# Antibody edits against ribosomal protein bS6

A phenylalanine in a lysine- and arginine-rich loop is the landmark of this site, which also takes in neighbouring strands. The target is small ribosomal subunit protein bS6 from unclassified Candidatus Omnitrophota, and the binder is an antibody Fv.

Target sequence: MEKTITARKYELVVIVDAKLLNEEKEAVCKEAADIVTKGGGKVINSQVWFDKHKFTFRIKKCTEGTYHLINFEGDASTVEKIHSNLRLNEKILRFAIMKAA

Starting Fv: VH: EVQLVQSGAEVKKPGESLKISCKGSGYDEDDPGVGWVRQMPGKGLEWMGIIDLDESDTRYSPSFQGQVTISADKSISTAYLQWSSLKASDTAMYYCARIDELLPAIQFWGQGTLVTVSS VL: DIVMTQSPDSLAVSLGERATINCKSSQSYLNNPNIAKLIAWYQQKPGQPPKLLIYWTSRRLSGVPDRFSGSGSGTDFTLTISSLQAEDVAVYYCQQREDSPVTFGQGTKVEIK

Predicted structure:
């Protein structure tokens, strides 16, 4: 029996340069959360996963990143819009949206 | 689709040099890191190190520092693993791998290059 | 270096039964306890490269059957196959990415009893 899910849970990981000022990091995290909300998602929580995490290799010349985890709910159809808008943010080194299994 | 295609199997004698390759394709425009993993016959997986293709910045696992050379040619999206003087103990399967810093885990593996070093 | 120690080294399980593989890290300084740790699990069949199954301790990669599940916290992590199938005969590796360098467990061979 297959489950029907009208709202699906997602996890957004956003990586920014660990050397940014705390105010800048908070602003980028808020921008990411706002992009989720404007794209039709509902932010459940947001937190710093790693304040400073060394990459295996450089990402855009950065060696360390601050990882933000944003949990949200939404329709699968809104993920593409959120993804496209996140790509436009120059302070985001990398991001991914993962759906819950 | 991301693909990592490695050079073919090698049969060598102790003391010979060797350079094996890993060509990547299907990447987004992100700067990919290419790692190398050794698997000796009947043994587990061993992380050897990684190179940033764009910066040619290499990081080795401590037990492999000075034992091999990891290099790259970004113009052809290719990473290399190189020995100046092979030993019989270098006999192993060698995988290249793309680590994804977001997972972070190795989703994409090359098919492997079997290196056999014997008299 | 973080040492990842798997147990058992090999495991024989009847078809349709549960297989449980454990992985223990040598250090407990992993990140915030309220967030999943950066533990991955791989399956490797003879003559093939490893295949990623689980990342972030418990997230299945797309296309991985739901009989595979991961869990754990602190230093203790588990891969569970809820109903072993014949195609699940393989060697399984855990991997940490919490600190440099990347390290793998020594592997656990799963066989049909």
């Amino acid at each position: 029996m297959e489950k029907t899910i009208t709202a699906r849970k997602y996890e957004l990981v956003v990586i920014v340069d660990a050397k940014l000022l705390n105010e800048e990091k908070e602003a980028v995290c808020k921008e990411a959360a706002d992009i989720v909300t404007k794209g039709g998602g509902k932010v459940i929580n947001s937190q710093v996963w790693f304040d400073k995490h060394k990459f295996t290799f450089r990402i855009k010349k950065c060696t360390e990143g601050t990882y933000h985890l944003i949990n949200f709910e939404g329709d699968a159809s809104t993920v593409e819009k959120i993804h496209s808008n996140l790509r436009l943010n120059e302070k985001i080194l990398r991001f991914a949206i993962m759906k819950a299994a | 689709e991301v693909q990592l295609v490695q050079s073919g199997a090698e049969v060598k004698k102790p003391g010979e040099s060797l350079k094996i390759s890993c060509k990547g394709s299907g990447y987004d425009e992100d700067d990919p890191g290419v790692g190398w993993v050794r698997q000796m016959p009947g043994k587990g997986l061993e992380w050897m190190g990684i190179i940033d293709l764009d910066e040619s910045d290499t990081r080795y696992s401590p037990s492999f520092q000075g034992q091999v050379t990891i290099s790259a040619d970004k113009s052809i999206s290719t990473a290399y693993l190189q020995w100046s003087s092979l030993k019989a103990s270098d006999t192993a399967m060698y995988y290249c791998a793309r680590i994804d810093e977001l997972l972070p885990a190795i989703q994409f593996w090359g098919q492997g290059t079997l290196v056999t070093v014997s008299s | 270096d973080i040492v990842m120690t798997q147990s058992p080294d090999s495991l024989a399980v009847s078809l349709g039964e549960r297989a449980t593989i454990n992985c223990k890290s040598s250090q407990s300084y992993l990140n915030n306890p309220n967030i999943a740790k950066l533990i991955a699990w791989y399956q490797q069949k003879p003559g093939q490269p490893p295949k990623l199954l689980i990342y972030w301790t418990s997230r299945r990669l797309s296309g991985v059957p739901d009989r595979f599940s991961g869990s754990g916290s602190g230093t203790d992590f588990t891969l569970t196959i809820s109903s072993l199938q014949a195609e699940d005969v393989a060697v399984y590796y855990c991997q940490q990415r919490e600190d440099s360098p990347v390290t793998f467990g020594q592997g656990t061979k799963v066989e049909i009893k």

That phenylalanine is target Phe57. Numbering runs sequentially along each chain, and all edits are on the antibody. Structures and outcomes alike are computed predictions and may not reflect real binding.

## Round 1: heavy-chain Asp100Asn and Glu101Asp

In CDR-H3, Asp100 grazes target Arg94, while Glu101 packs against target Phe55, Thr56, Phe57 and Ile59 and hydrogen-bonds to Thr56 and Tyr67. The predicted change in binding is negligible, so the starting design remains the current lead. The pose shifts and Asn100 has no stable contact. Asp101 loses the packing but keeps the hydrogen bonds, which may matter more.

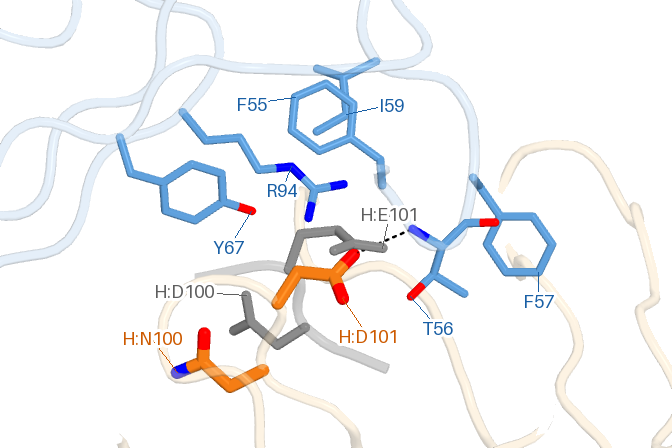
Heavy-chain Asp100Asn and Glu101Asp near target Thr56, Tyr67 and Arg94, with old side chains gray, new ones orange and target residues blue. Dashes in these pictures mark polar contacts in a single prediction; the text follows the consensus of the predictions, so the two can differ.

## Round 2: light-chain Asn31Ile and Trp56Ile

Asn31 in CDR-L1 brushes target Phe50, and Trp56 in CDR-L2 covers target Val13, Trp49 and Met98. Incorporating both edits is expected to leave affinity about the same. In a shifted pose, Ile31 makes no lasting contact and Ile56 meets target Trp49 and Phe50, perhaps trading one hydrophobic contact for another.

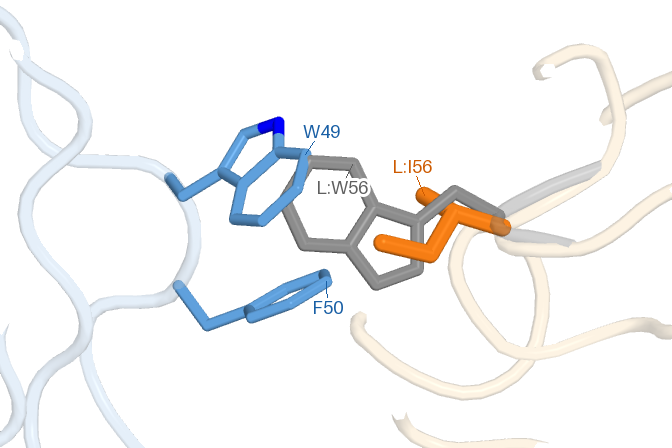
Light-chain Trp56Ile beside target Trp49 and Phe50, with the old binder overlaid on the new pose.

## Round 3: light-chain Arg97Ser

Arg97 in CDR-L3 hydrogen-bonds to target His53, Lys54 and Thr56. The model suggests that the edit leaves affinity roughly where it was. Ser97 only skims target His53, so those bonds appear dispensable here.

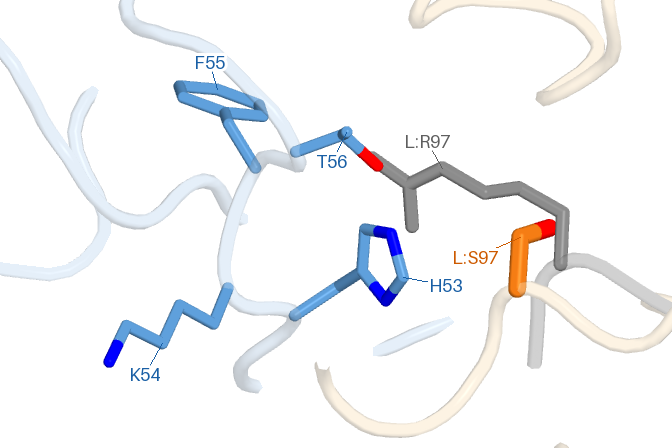
Light-chain Arg97Ser near target His53, Lys54 and Thr56.

## Round 4: heavy-chain Gly33Gln and light-chain Ile35Pro

Gly33 in CDR-H1 lightly touches target Phe57, and Ile35 in CDR-L1 rests on target Trp49. The edited binder is a comparable predicted hit to the current lead. Gln33 packs against Phe57 while Pro35 loses contact, so the effects may cancel.

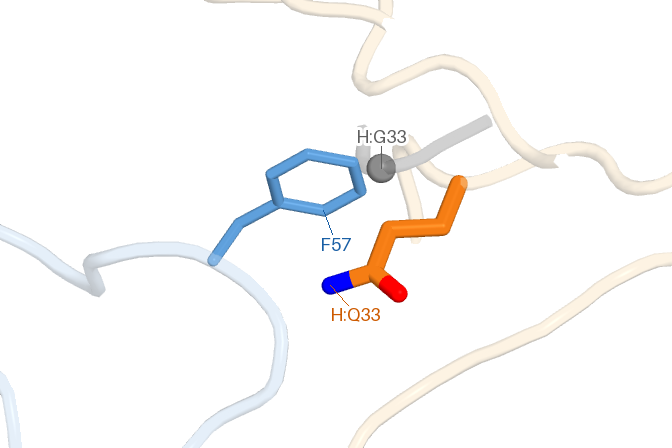
Heavy-chain Gly33Gln beside target Phe57.

## Round 5: light-chain Asn31Met

Asn31 again starts with only a glancing contact to target Phe50. The computed verdict is neutral. Met31 finds no stable partner, which probably leaves its added hydrophobic surface unused.

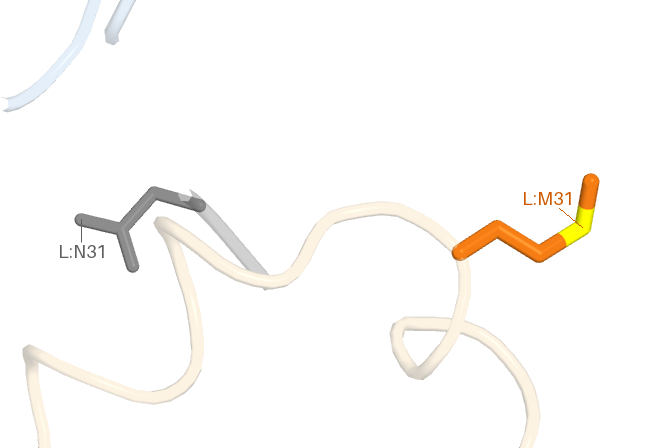
Light-chain Asn31Met, with the old binder overlaid on the new pose and no target residue close enough to draw.

## Round 6: light-chain Arg60Ile

Arg60 in CDR-L2 has no consistent target contact. The predicted change in binding is essentially none. Ile60 is equally detached, suggesting that this charge contributes little.

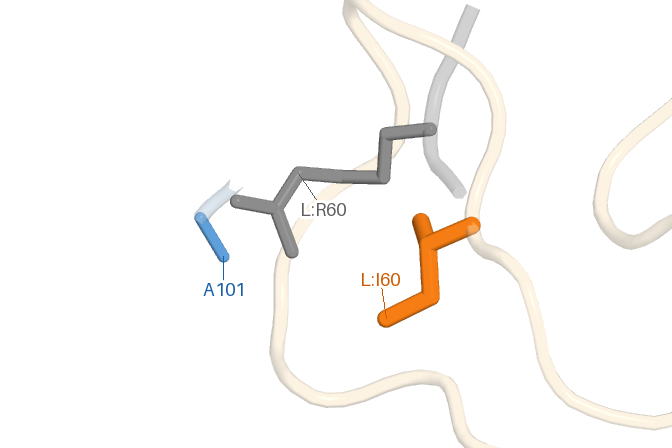
Light-chain Arg60Ile near target Ala101.

## Round 7: heavy-chain Asp30Asn and light-chain Asn31Glu

Asp30 in CDR-H1 grazes target Arg94, and Asn31 grazes target Phe50. Incorporating the pair is not expected to alter affinity appreciably. Asn30 brushes target Ile59, Lys60 and Arg94, and Glu31 has no steady partner. Both seem too peripheral to matter in this pose.

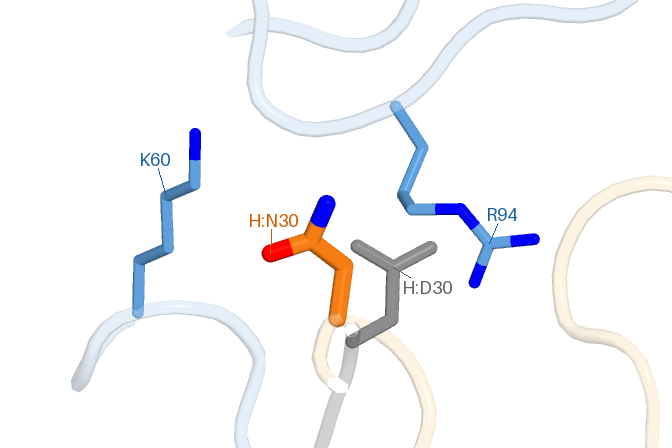
Heavy-chain Asp30Asn near target Lys60 and Arg94.

## Round 8: heavy-chain Ile99Leu and Pro104Leu

In CDR-H3, Ile99 packs against target Thr56 and Phe57, while Pro104 has no stable contact. The model suggests that these edits leave affinity higher than before, and this design becomes the current lead.

The pose shifts. Leu99 only skims target Thr56, but Leu104 reaches target Phe50 and His53, whose rings suit an aliphatic partner. Heavy-chain Arg59 and Arg98 also move clear of like charges on target Lys54 and Arg94, though that happens in round 1 without benefit. The new packing is a plausible cause, but neither edit is tested alone.

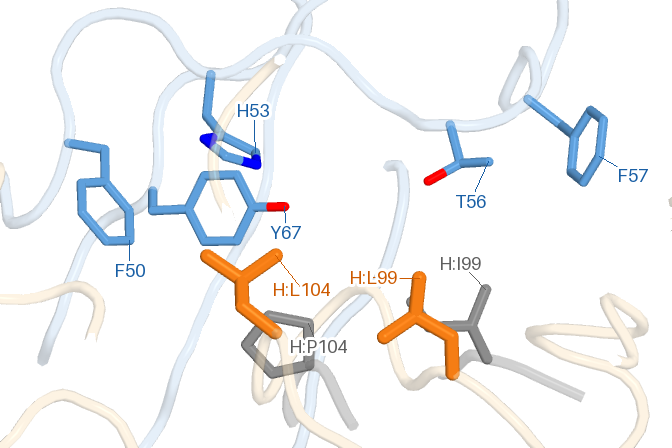
Heavy-chain Pro104Leu and Ile99Leu near target Phe50, His53, Thr56 and Phe57.

## Round 9: heavy-chain Asp57Asn and light-chain Arg60His

Asp57 in CDR-H2 now lies against target Phe57, and Arg60 against target Ala101. This binder is predicted to be about as strong a hit as the current lead, which stays. Both replacements keep those contacts, which apparently need no charge.

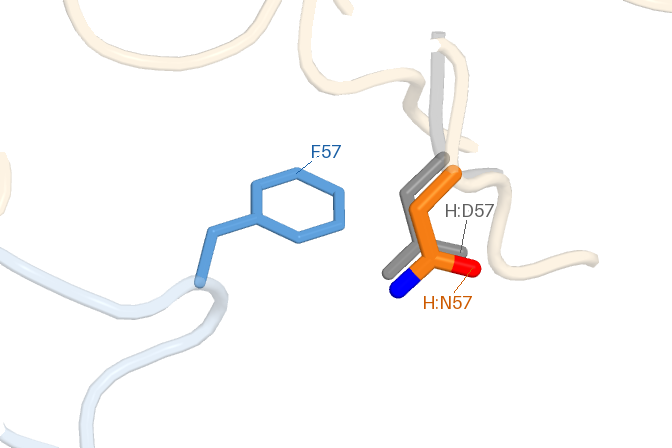
Heavy-chain Asp57Asn beside target Phe57.

## Round 10: heavy-chain Asp52Asn and Leu102Ile

Asp52 in CDR-H2 packs against target Phe57, and Leu102 in CDR-H3 sits on target Val13, Ile15, Arg94 and Phe95. The computed verdict is a gain, and both edits join the current lead.

Asn52 keeps its packing and adds a hydrogen bond to the target Arg58 backbone, as does heavy-chain Asp57. Ile102 extends its contacts to target Ala96. A neutral amide may suit the spot between an aromatic ring and backbone, and isoleucine may fit the largely hydrophobic strands better, but the two effects cannot be separated.

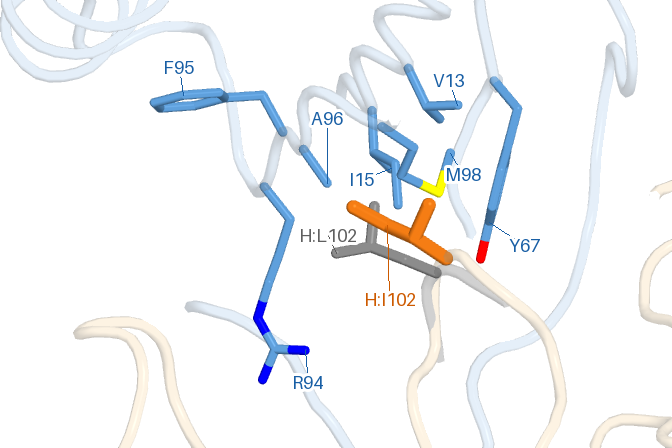
Heavy-chain Leu102Ile among target Val13, Ile15, Arg94, Phe95 and Ala96.

## Round 11: heavy-chain Asp30Asn

Asp30 still only brushes target Arg94. The predicted change in binding is again negligible. Asn30 packs against Arg94 and bonds to it through its own backbone, but heavy-chain Asp31 loses the equivalent bond, which looks like an even exchange.

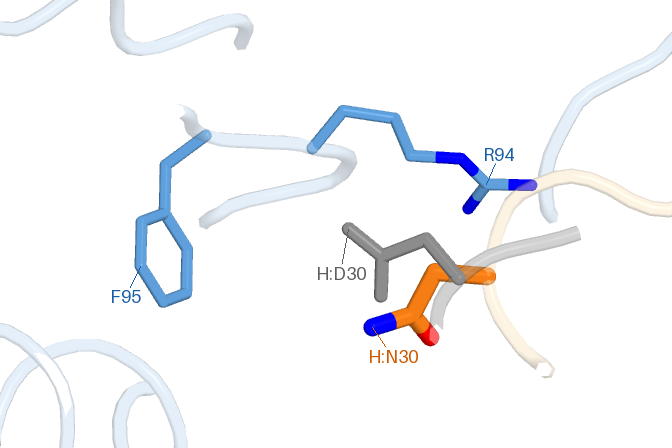
Heavy-chain Asp30Asn near target Arg94 and Phe95.

## Round 12: heavy-chain Asn52Tyr

Asn52 touches target Phe57 and bonds to the target Arg58 backbone. Incorporating tyrosine is expected to reduce affinity, so asparagine stays. Tyr52 packs against target Thr56 and Phe57 but forfeits the hydrogen bond. Heavy-chain Asp31 and Asp57 also lose bonds, and Ile102 leaves target Ile15. The bulky ring probably disturbs the surrounding fit.

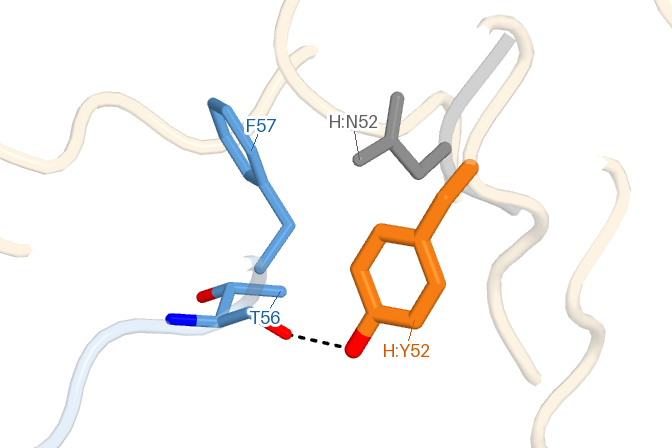
Heavy-chain Asn52Tyr beside target Thr56 and Phe57, with the old binder overlaid on the new pose.

## Round 13: heavy-chain Pro32Val

Pro32 in CDR-H1 lightly touches target Phe57 and Arg94. The model suggests higher affinity than before, and the edit enters the current lead. Val32 makes the same faint contacts, so these do not explain the result. Heavy-chain Glu55 gains a salt bridge to target Arg58, possibly because removing proline lets the loops settle differently.

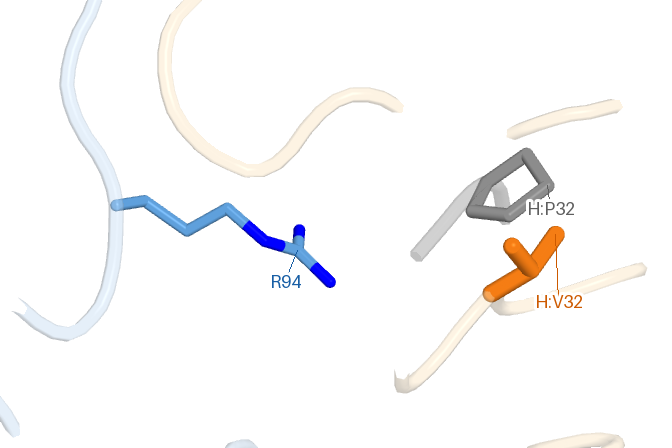
Heavy-chain Pro32Val near target Arg94.

## Round 14: heavy-chain Leu99Val and light-chain Tyr55Gly

Leu99 now rests on target Thr56, and framework Tyr55 on target Met98. The edited binder is a comparable predicted hit, and the current lead stays. Val99 switches to target Phe57 and Gly55 loses contact. New light-chain contacts with target His53 may compensate.

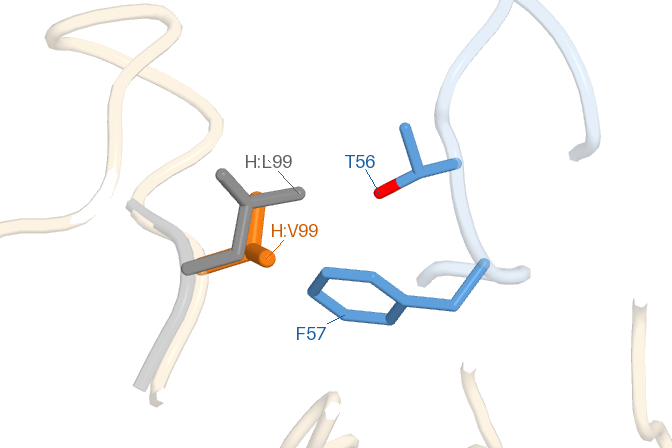
Heavy-chain Leu99Val near target Thr56 and Phe57.

## Round 15: light-chain Lys37Leu and Arg97Lys

Lys37 in CDR-L1 packs against target Trp49, while Arg97 bonds to target Thr56 and the Lys54 backbone. The computed verdict is a gain, and both edits are kept.

Leu37 has no stable contact, whereas Lys97 retains the bonds and adds one to target His53. Light-chain Leu30 and Ile35 now meet His53 as heavy-chain Leu104 leaves it, and light-chain Leu38 meets target Trp49. Since Ser97 was tolerated earlier, CDR-L1 repacking may matter more than the extra bond, though neither edit is isolated.

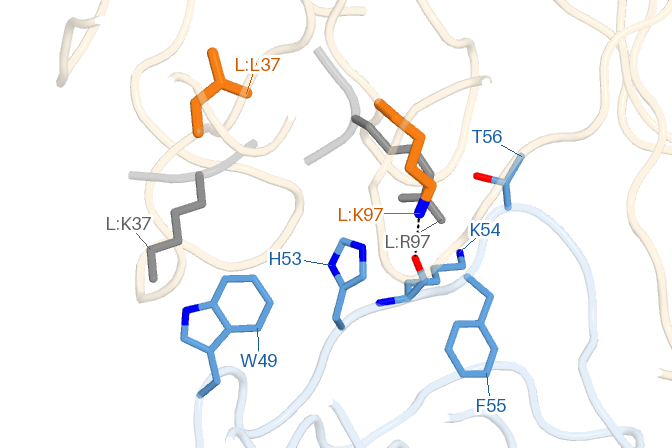
Light-chain Arg97Lys and Lys37Leu near target Trp49, His53, Lys54 and Thr56.

## The resulting design

The best design carries heavy-chain Pro32Val, Asp52Asn, Ile99Leu, Leu102Ile and Pro104Leu, with light-chain Lys37Leu and Arg97Lys. It is predicted to bind far better than the start, with a confidently modelled interface.

Final Fv: VH: EVQLVQSGAEVKKPGESLKISCKGSGYDEDDVGVGWVRQMPGKGLEWMGIINLDESDTRYSPSFQGQVTISADKSISTAYLQWSSLKASDTAMYYCARLDEILLAIQFWGQGTLVTVSS VL: DIVMTQSPDSLAVSLGERATINCKSSQSYLNNPNIALLIAWYQQKPGQPPKLLIYWTSRRLSGVPDRFSGSGSGTDFTLTISSLQAEDVAVYYCQQKEDSPVTFGQGTKVEIK

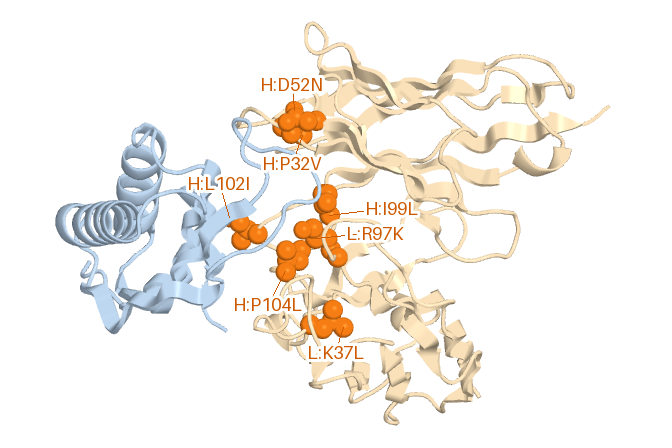
The final complex, with the target pale blue, the binder pale orange and side chains that differ from the start as orange spheres.

## What this target wants

The predictions favor hydrophobic cover on the strands: heavy-chain Ile102 on target Val13, Ile15, Phe95 and Ala96, heavy-chain Leu104 on target Phe50, and light-chain Leu38 and Trp56 around target Trp49.

Along the target loop, they favor packing combined with hydrogen bonds. Heavy-chain Ile50 and Asn52 flank target Phe57, with the small amide bonding to the Arg58 backbone. An acidic heavy-chain residue 101 and light-chain Lys97 both engage target Thr56.

Acidic side chains complement the basic rim in the final model, pairing heavy-chain Glu55 and Asp57 with target Arg58, heavy-chain Glu29 with target Arg94, and light-chain Asp99 with target Lys54.

The predictions disfavor a bulky aromatic at heavy-chain 52 and prefer valine to proline at heavy-chain 32. They show no reward for the swaps tried at heavy-chain 30 or light-chain 31 and 60.